# Designing a nanobody against kinase-associated protein B

The target is kinase-associated protein B from Cohnella.

Target sequence: MLDVGQIVKAEHKTGQYIGKVASADERRVLVEIMAVLRHPQQGDLHSAYDPDAALFHERRASAEREKVWVMLRDAVPYAGEVPAYRESLAAAWEAEIRRIDRMRRWSEQCLQCLDTLGKDYGLHSES

Starting nanobody, numbered sequentially rather than by an antibody scheme: EVQLVESGGGLVQAGGSLRLSCVASGIDIDDSSIAWYRQPPGNERDWVATIILERTFYADSVKGRFTVSRDNAKNTLYLQMNSLEPEDTATYYCWDIRNLIWGQGTLVTVSS

Predicted structure:
């Protein structure tokens, strides 16, 4: 399905990229990175959202022209514009910061709800 | 339509200070992600500083001398530049990271 030289959207280690097919076999495709669409996730992926994980992994986005192997199912043809690498990295990095900030704010709202419910249940009297 | 307009550039002596403004329209500066870049004469654009939410980031070459801040009432982002050096001479641009919109630029010249 994928040919050498074809432009693809690829998933790699929780990041998403635009790249060019450099090589392919029956199971995998080697993708040369052209742009970042989504920045990789941070932290321990096996213990999702664990802020106390013993090792909190820092993951970089794949570099421009880096060649990465991805499973064939994780690469699809891409027909859109290919942004400049540095602009795409900045945008992906910014988007990931905002995604995590939304989760932080959501969690704060949940705690506020539970505080109110605790009062409604008679488990505390803090007003 | 998103627009960014820089101003406040000019001629300043080394060691001096200057404050640049980036006035936004079509977006709320409080919820924006804006970077400052600069283009020295005859050179490529270099990253200077970025502000995303309450987080600020600075290039090593300007850290401690430049500060980014917001004025939500004026929908304006500022770049305060202190202890200016001749190497800071450039056209300064603000860039909306999310919308990929550049301002027109404002020239800063630092004389020795």
């Amino acid at each position: 399905m994928l040919d050498v030289g074809q432009i693809v959207k690829a998933e790699h280690k929780t990041g998403q990229y635009i790249g060019k097919v450099a090589s392919a076999d029956e199971r995998r495709v080697l993708v040369e990175i052209m742009a970042v669409l989504r920045h990789p996730q941070q932290g321990d992926l096996h213990s999702a959202y664990d802020p106390d994980a013993a090792l909190f992994h820092e993951r970089r986005a794949s570099a421009e022209r880096e060649k990465v192997w991805v499973m064939l199912r994780d690469a699809v043809p891409y027909a859109g514009e290919v942004p400049a690498y540095r602009e795409s990295l900045a945008a992906a990095w910014e988007a990931e910061i905002r995604r995590i900030d939304r989760m932080r704010r959501w969690s704060e709202q949940c705690l506020q709800c539970l505080d109110t419910l605790g009062k409604d249940y008679g488990l505390h009297s803090e007003s | 339509e998103v627009q960014l307009v820089e101003s406040g550039g000019g001629l300043v002596q080394a060691g001096g200070s200057l404050r640049l403004s980036c006035v936004a329209s079509g977006i709320d500066i409080d919820d924006s992600s804006i970077a400052w870049y600069r283009q020295p004469p005859g050179n490529e654009r270099d990253w200077v500083a970025t502000i995303i939410l309450e987080r600020t980031f600075y290039a090593d070459s300007v850290k401690g001398r430049f500060t980014v801040s917001r004025d939500n009432a004026k929908n304006t982002l500022y770049l305060q530049m202190n202890s200016l050096e001749p190497e800071d001479t450039a056209t300064y641009y603000c860039w909306d990271i999310r919308n990929l919109i550049w301002g027109q630029g404002t020239l800063v010249t630092v004389s020795s």

All structures and outcomes here are computed rather than measured, and changes in binding reflect how a structure prediction model scores each interface.

## Design 1: Ser33Arg, Leu53Tyr and Arg98Lys

In the starting binder, Ser33 of CDR1 hydrogen-bonds to target Glu94 and Arg98, and Leu53 of CDR2 lies against target Arg98 and Asp101. The binder's own Arg98, in CDR3, forms a salt bridge with target Glu94.

Replacing all three is predicted to impair binding, so the starting design stays. The variant cannot be placed on the target with confidence. A long, positive arginine may fit poorly where serine sat beside target Arg98, but any of the changes could be responsible.

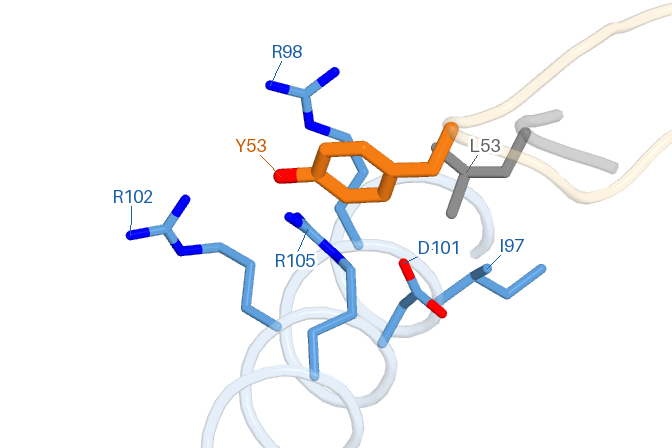
Leu53Tyr is shown near target Arg98 and Asp101, with the old side chain in gray, the new one in orange and the target's residues in blue. Here and below, any dashes link polar atoms that lie close in one sampled model; the text follows the consensus of the predictions, so the two can differ.

## Design 2: Ser32Asn and Arg98Trp

Binder Ser32 makes a backbone hydrogen bond with target Arg98. Binder Arg98 rests against that same arginine while pairing with target Glu94.

This variant is inferior to the starting design by the score and is set aside. No reliable pose emerges. Tryptophan removes a repulsion between positive charges but also gives up the salt bridge, which may be the greater loss.

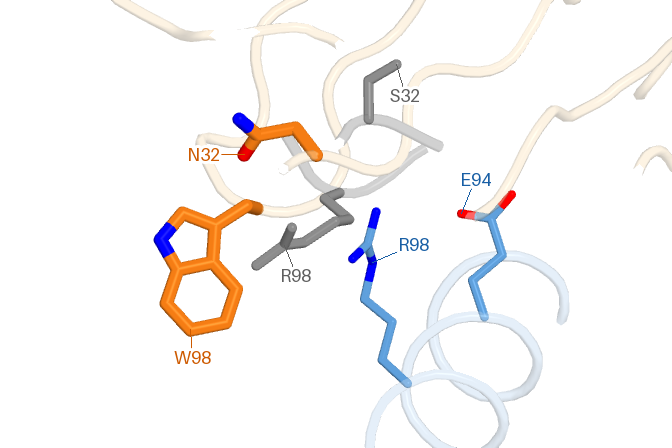
Arg98Trp and Ser32Asn are shown with target Glu94 and Arg98.

## Design 3: Arg55Tyr

Binder Arg55, in CDR2, only grazes target Ile97.

With tyrosine here, computed binding goes up, and this becomes the best design so far. Tyr55 packs against target Ile97 and Asp101 and hydrogen-bonds to Asp101 and Arg104. Binder Phe57 also gains contact with target Ile97. Tyrosine probably suits this mixed surface because its ring covers a nonpolar side chain while its hydroxyl reaches the charged ones beside it.

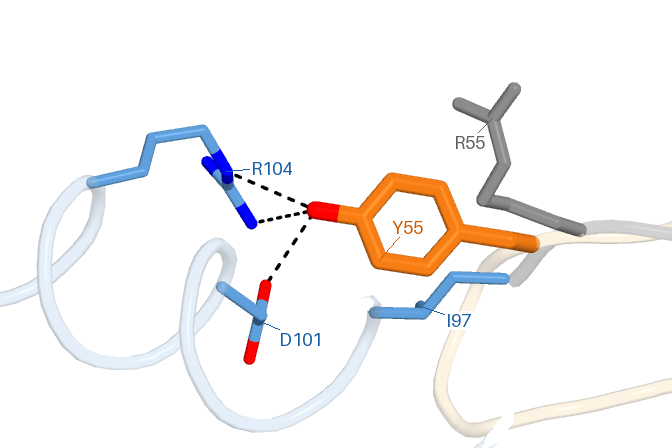
Arg55Tyr is shown with target Ile97, Asp101 and Arg104.

## Design 4: Ser32Ala, Leu53Val and Arg98Leu

In design 3, binder Ser32 lightly touches target Arg98, Leu53 packs against target Arg98 and Asp101, and binder Arg98 pairs with target Glu94.

The result is a far poorer predicted binder than design 3, which is kept. Its position on the target is uncertain. Valine has less reach than leucine, and leucine cannot form a salt bridge, so two contacts may suffer at once.

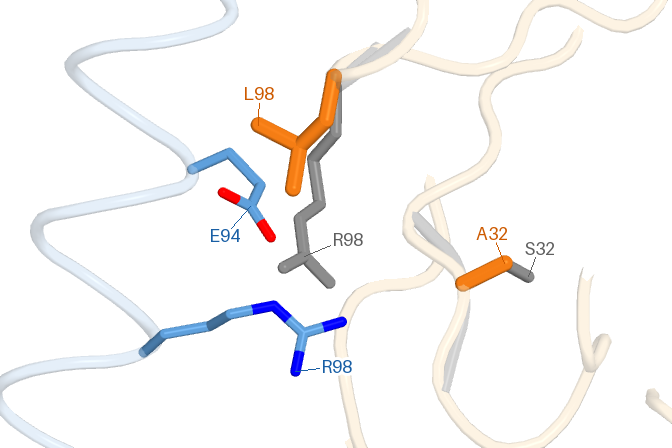
Arg98Leu and Ser32Ala are shown with target Glu94 and Arg98.

## Design 5: Glu54Asp and Tyr55Arg

Binder Glu54 forms a salt bridge with target Arg104, although it also sits near the negative Asp101. Tyr55, which here reverts to arginine, contacts both of these and target Ile97.

Computed binding goes down, leaving design 3 in place. Asp54 makes no consistent contact, perhaps because it is one carbon shorter, and Arg55 again just brushes target Ile97. The loss agrees with the earlier comparison of arginine and tyrosine, so any separate cost of Asp54 is unknown.

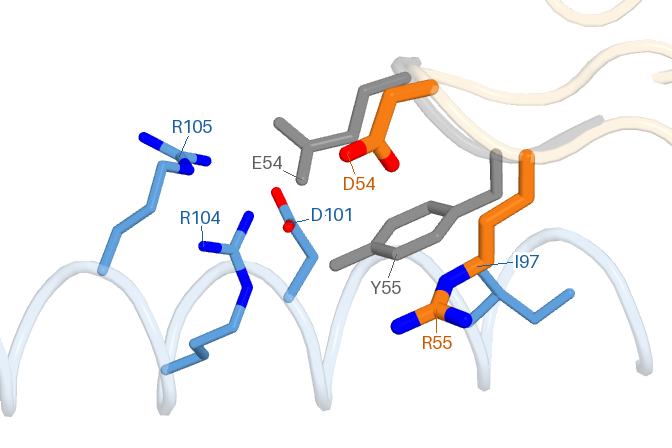
Tyr55Arg and Glu54Asp are shown with target Ile97, Asp101, Arg104 and Arg105.

## Design 6: Ser33Phe, Ile97Val and Arg98Tyr

Binder Ser33 hydrogen-bonds to target Glu94 and Arg98. In CDR3, binder Ile97 lies against target Ala90 and Glu94, and binder Arg98 supplies the salt bridge to Glu94.

By the score, this combination is far inferior to design 3 and is dropped. Phe33 packs against target Ala90, Trp93 and Glu94, Tyr98 contacts Ala91 and hydrogen-bonds to Glu94, and Val97 hardly reaches Ala90. Elsewhere, binder Asp31 loses its bonds to target Arg98 and binder Thr50 leaves Trp93. The added packing apparently cannot make up for the lost polar interactions.

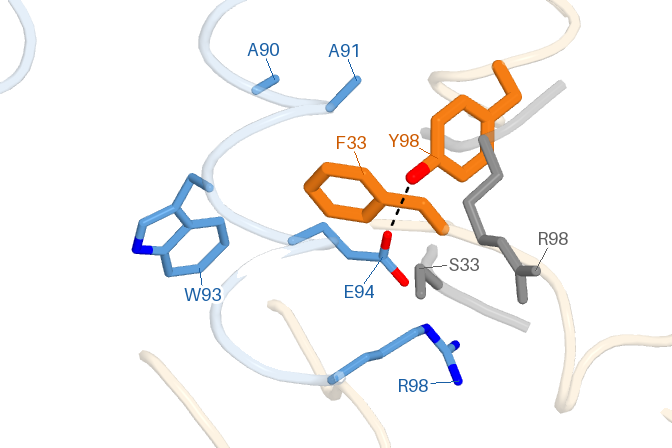
Ser33Phe and Arg98Tyr are shown with target Ala90, Ala91, Trp93, Glu94 and Arg98.

## Design 7: Phe57Ile

Binder Phe57, in CDR2, covers the nonpolar pair Trp93 and Ile97 on the target.

This single change is predicted to impair binding severely, and design 3 remains the best so far. The model finds no convincing placement for the variant. Isoleucine is also hydrophobic, so the patch seems to need the breadth of an aromatic ring, which a smaller, branched side chain lacks.

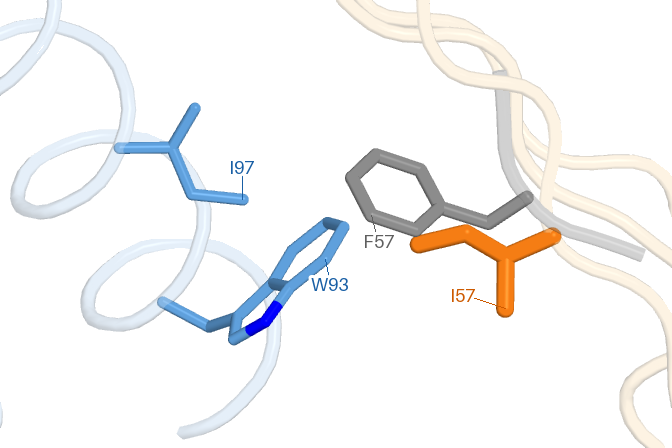
Phe57Ile is shown with target Trp93 and Ile97.

## Design 8: Tyr55Thr and Arg98Lys

Binder Tyr55 spans target Ile97, Asp101 and Arg104, while binder Arg98 pairs with target Glu94.

Computed binding falls far below that of design 3, and neither change is kept. The pose is unresolved. Threonine retains a hydroxyl but is probably too short to reach tyrosine's partners. Lysine retains the charge but lacks arginine's flat group of hydrogen-bond donors. Their effects cannot be separated here.

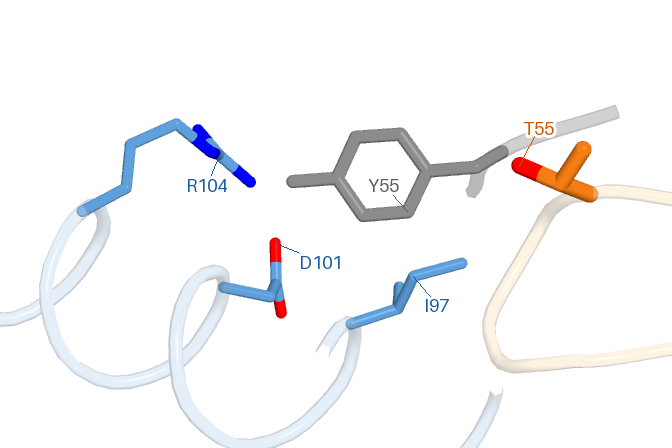
Tyr55Thr is shown with target Ile97, Asp101 and Arg104.

## Design 9: Ile52Arg and Tyr55Lys

Binder Ile52 nestles against target Trp93, Glu94 and Ile97, and Tyr55 also covers target Ile97.

The pair gives a much poorer predicted binder, so design 3 stands. No dependable pose is found. Despite the acidic target residues nearby, the changes likely put charges where nonpolar packing is needed.

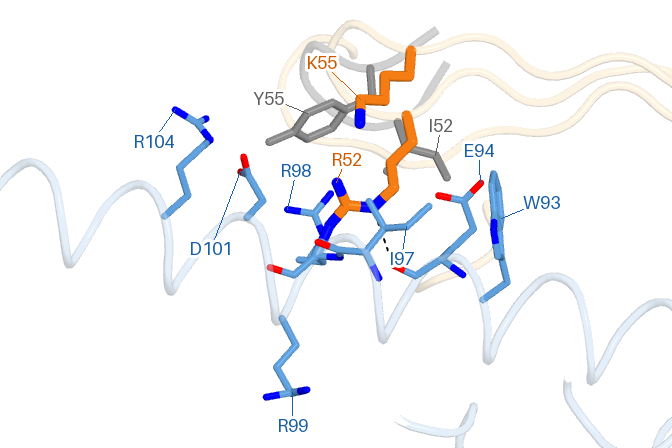
Ile52Arg and Tyr55Lys are shown with target Trp93, Glu94, Ile97, Arg98, Asp101 and Arg104.

## Design 10: Trp95Tyr

Binder Trp95, at the start of CDR3, rests against target Glu87 and Ala90.

Computed binding is essentially unchanged, and design 3 is retained. Tyr95 only skims target Glu87, and binder Leu100 loses its packing on that residue. These contacts seem to contribute little in this setting.

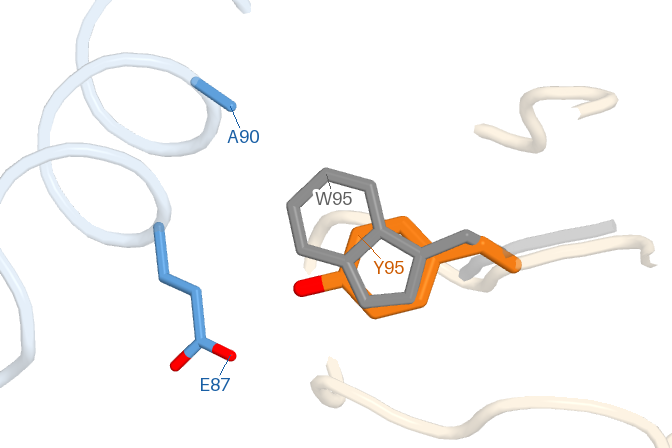
Trp95Tyr is shown with target Glu87 and Ala90.

## Design 11: Thr50Tyr, Phe57Trp and Trp95Tyr

Binder Thr50 touches target Trp93, Phe57 covers target Trp93 and Ile97, and Trp95 meets target Glu87 and Ala90.

Together the changes are predicted to improve binding over design 3, and all are carried forward in the new best design so far. Tyr50 and Trp57 keep their predecessors' partners, while Tyr95 packs against Glu87 alone. Since Trp95Tyr was neutral by itself, the gain plausibly comes from larger rings around target Trp93, though neither ring is tested alone.

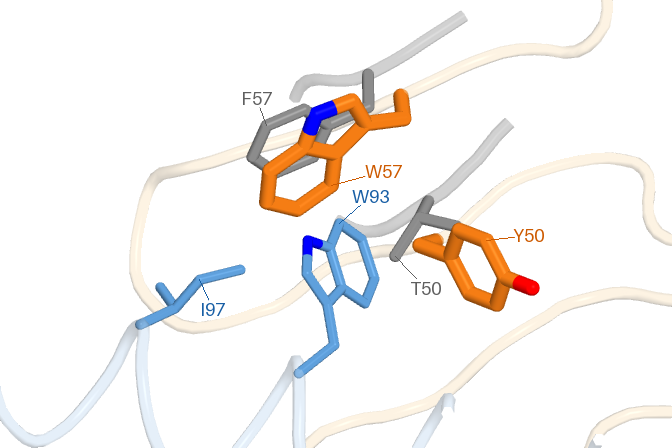
Phe57Trp and Thr50Tyr are shown with target Trp93 and Ile97.

## Design 12: Ser32Thr and Leu100Tyr

In design 11, binder Ser32 makes a backbone hydrogen bond with target Arg98. Leu100, in CDR3, has only slight contact with target Glu87.

This variant is superior by the score and replaces design 11 as the best so far. Thr32 keeps the backbone bond, and Tyr100 spreads across target Pro83, in a loop, and Glu87, Ser88 and Ala91, in a helix. Binder Asp31 loses its salt bridge with target Arg98. The wider footprint of Tyr100 is the likeliest source of the gain, but Thr32 may share in it.

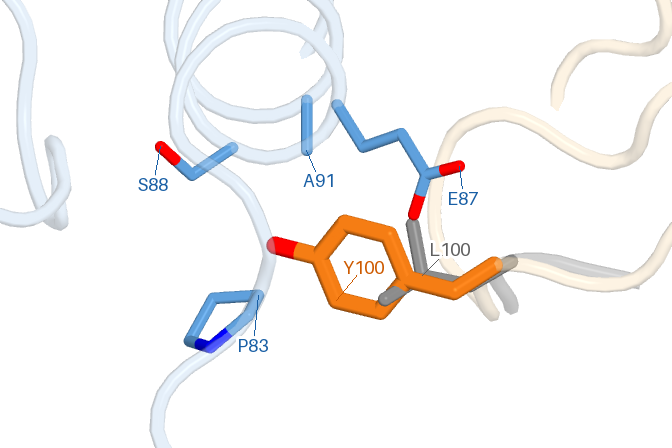
Leu100Tyr is shown with target Pro83, Glu87, Ser88 and Ala91.

## Design 13: Tyr50Thr, Tyr95Trp and Arg98Asn

Binder Tyr50 and Tyr95, which pack against target Trp93 and Glu87 respectively, return to their starting identities. Binder Arg98, the partner of target Glu94, becomes asparagine.

Computed binding drops sharply from design 12, which is kept. Thr50 scarcely meets target Trp93, and Asn98 only grazes target Glu94 and Arg98. Trp95 regains Ala90, but Tyr100 loses Ser88. The missing salt bridge and thinner cover on Trp93 are both plausible causes.

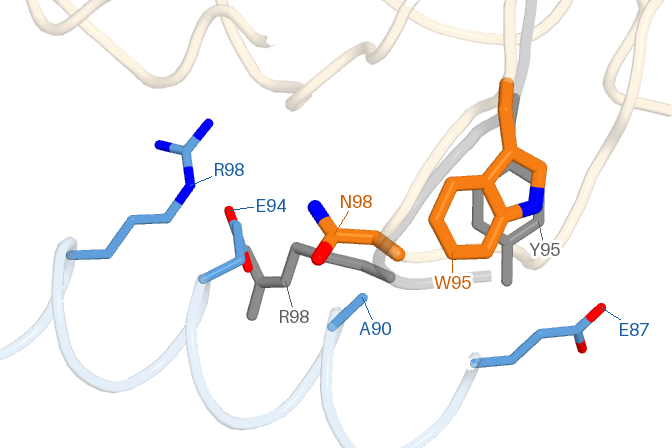
Arg98Asn and Tyr95Trp are shown with target Glu87, Ala90, Glu94 and Arg98.

## Design 14: Ser33Asn, Tyr95Asp and Tyr100Ala

Binder Ser33 bonds to target Glu94 and Arg98. Tyr95 and Tyr100 both touch target Glu87, with Tyr100 extending to Pro83, Ser88 and Ala91.

The variant is far inferior to design 12 by the score and is discarded. It has no well-defined pose. Asp95 may be repelled by target Glu87, alanine cannot cover what Tyr100 did, and asparagine may crowd serine's site.

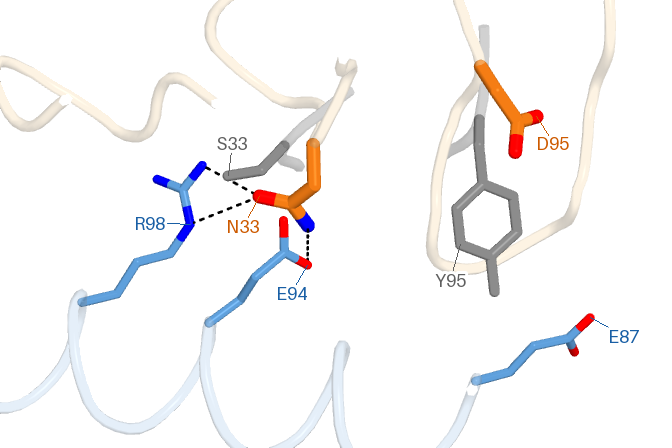
Ser33Asn and Tyr95Asp are shown with target Glu87, Glu94 and Arg98.

## Design 15: Tyr55Trp and Ile97Val

Binder Tyr55 packs against target Ile97 and hydrogen-bonds to Asp101 and Arg104. Binder Ile97 sits on target Ala90, Ala91 and Glu94.

These changes are predicted to impair binding, so design 12 holds. Val97 keeps all of isoleucine's partners, whereas Trp55 makes no lasting contact. That points to position 55, where an aromatic ring alone seems insufficient without tyrosine's shape and hydroxyl.

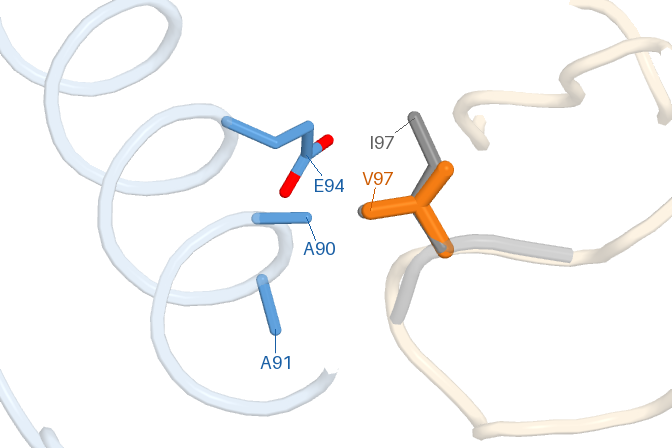
Ile97Val is shown with target Ala90, Ala91 and Glu94.

## Design 16: Leu53Gln and Trp57Ala

Binder Leu53 lies against target Arg98 and Asp101, and Trp57 covers target Trp93 and Ile97.

This is a far poorer predicted binder than design 12, and it is not pursued. The model cannot settle on a pose. Removing the ring at position 57 could explain the loss, as in design 7, so little is learned about glutamine at 53.

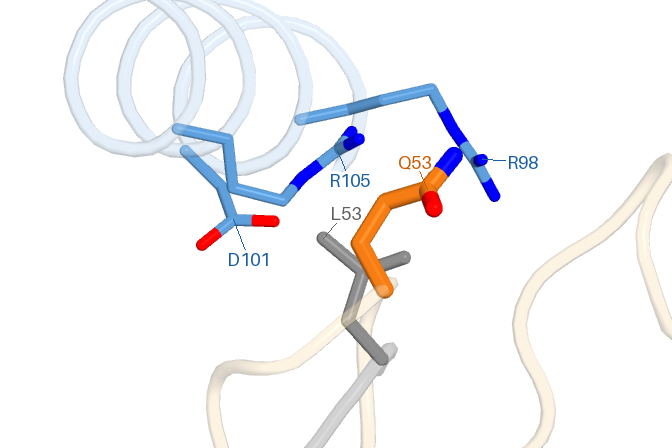
Leu53Gln is shown with target Arg98, Asp101 and Arg105.

## Design 17: Thr32Arg, Glu54Gln and Tyr100Trp

Binder Thr32 makes the backbone bond with target Arg98, Glu54 pairs with target Arg104, and Tyr100 covers target Pro83, Glu87, Ser88 and Ala91.

Computed binding goes down steeply, and design 12 stays. Arg32 makes only glancing contact with target Arg98, while binder Asp31 gains a backbone bond to it. Gln54 trades the salt bridge for a hydrogen bond to Asp101. Trp100 packs against Pro83 and Glu87 and bonds to the Glu87 backbone, but misses Ser88 and Ala91. Each change gives something up, so the cost may be shared.

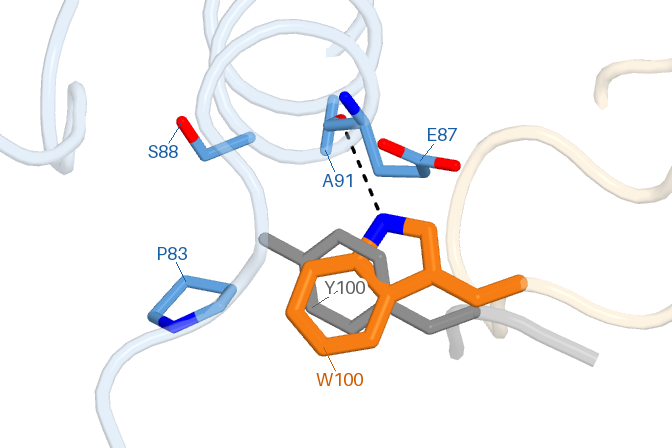
Tyr100Trp is shown with target Pro83, Glu87, Ser88 and Ala91.

## Design 18: Glu54Ser, Tyr95His and Arg98Lys

Binder Glu54 and Arg98 form salt bridges with target Arg104 and Glu94 respectively, and Tyr95 leans on target Glu87.

By the score, the variant is inferior to design 12, which is retained. Neither Ser54 nor Lys98 holds a stable contact, and His95 hardly touches Glu87. Binder Trp102 gains packing on Glu87, but binder Ile97 loses Glu94. Losing both salt bridges is the likely explanation, and lysine's charge alone does not preserve arginine's pairing here.

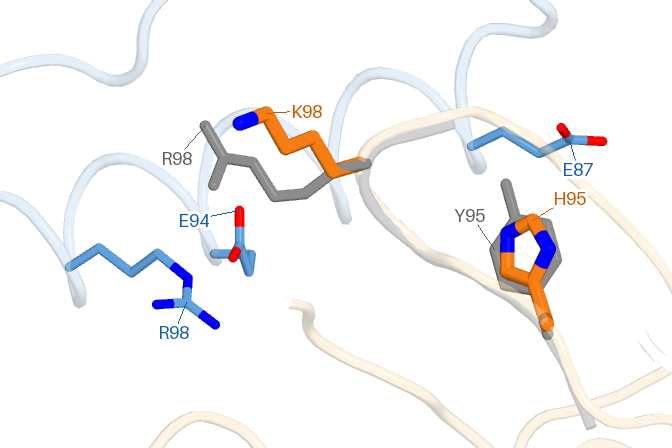
Arg98Lys and Tyr95His are shown with target Glu87, Glu94 and Arg98.

## Design 19: Ile97Asp

Binder Ile97 packs against target Ala90, Ala91 and Glu94.

Aspartate is predicted to impair binding greatly relative to design 12 and is rejected. No trustworthy pose results. The change probably forces a negative charge against two nonpolar alanines and beside the equally negative Glu94.

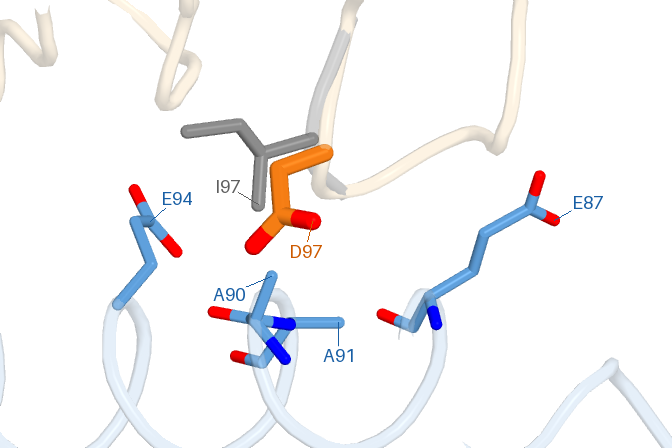
Ile97Asp, laid onto the earlier design's pose, is shown with target Glu87, Ala90, Ala91 and Glu94.

## The final design and what the target favors

Design 12 is the best overall, carrying Ser32Thr, Thr50Tyr, Arg55Tyr, Phe57Trp, Trp95Tyr and Leu100Tyr. It is a far better predicted binder than the starting nanobody, although its modelled interface is only moderately confident.

Final sequence: EVQLVESGGGLVQAGGSLRLSCVASGIDIDDTSIAWYRQPPGNERDWVAYIILEYTWYADSVKGRFTVSRDNAKNTLYLQMNSLEPEDTATYYCYDIRNYIWGQGTLVTVSS

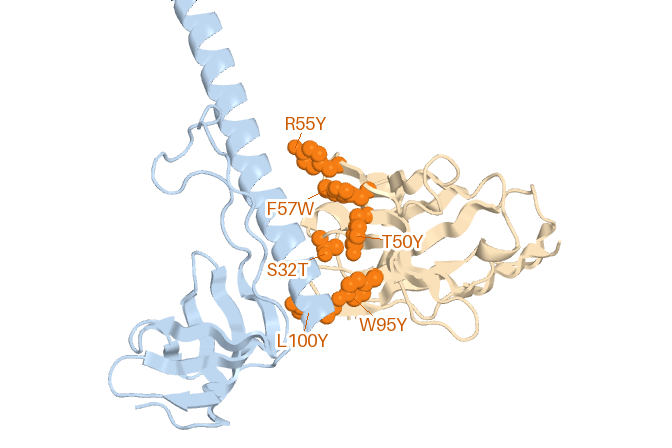
The whole final complex is shown with the target in pale blue, the binder in pale orange and the side chains that differ from the start as orange spheres.

The predictions favor a binder that lays aromatic and nonpolar side chains along the target's helical surface from Glu87 to Arg104, with polar partners for its charges. Single changes give the firmest evidence. Binder position 55 favors tyrosine, which joins target Ile97, Asp101 and Arg104. Position 57 favors an aromatic ring over target Trp93 and Ile97. Binder position 97 suits a nonpolar residue such as isoleucine against target Ala90 and Ala91, while position 95 accepts either tryptophan or tyrosine.

Combined changes suggest, less certainly, tyrosine at binder position 50 beside target Trp93 and at 100 across the patch from Pro83 to Ala91. They also support keeping binder Ile52 and Leu53 for packing, the small Ser33 for hydrogen bonds to target Glu94 and Arg98, and binder Glu54 and Arg98 for salt bridges to target Arg104 and Glu94.

The predictions argue against removing the ring at 57, replacing Tyr55, enlarging Ser33, giving up those two salt bridges, or placing charges on the nonpolar patches, especially an acid at binder position 97.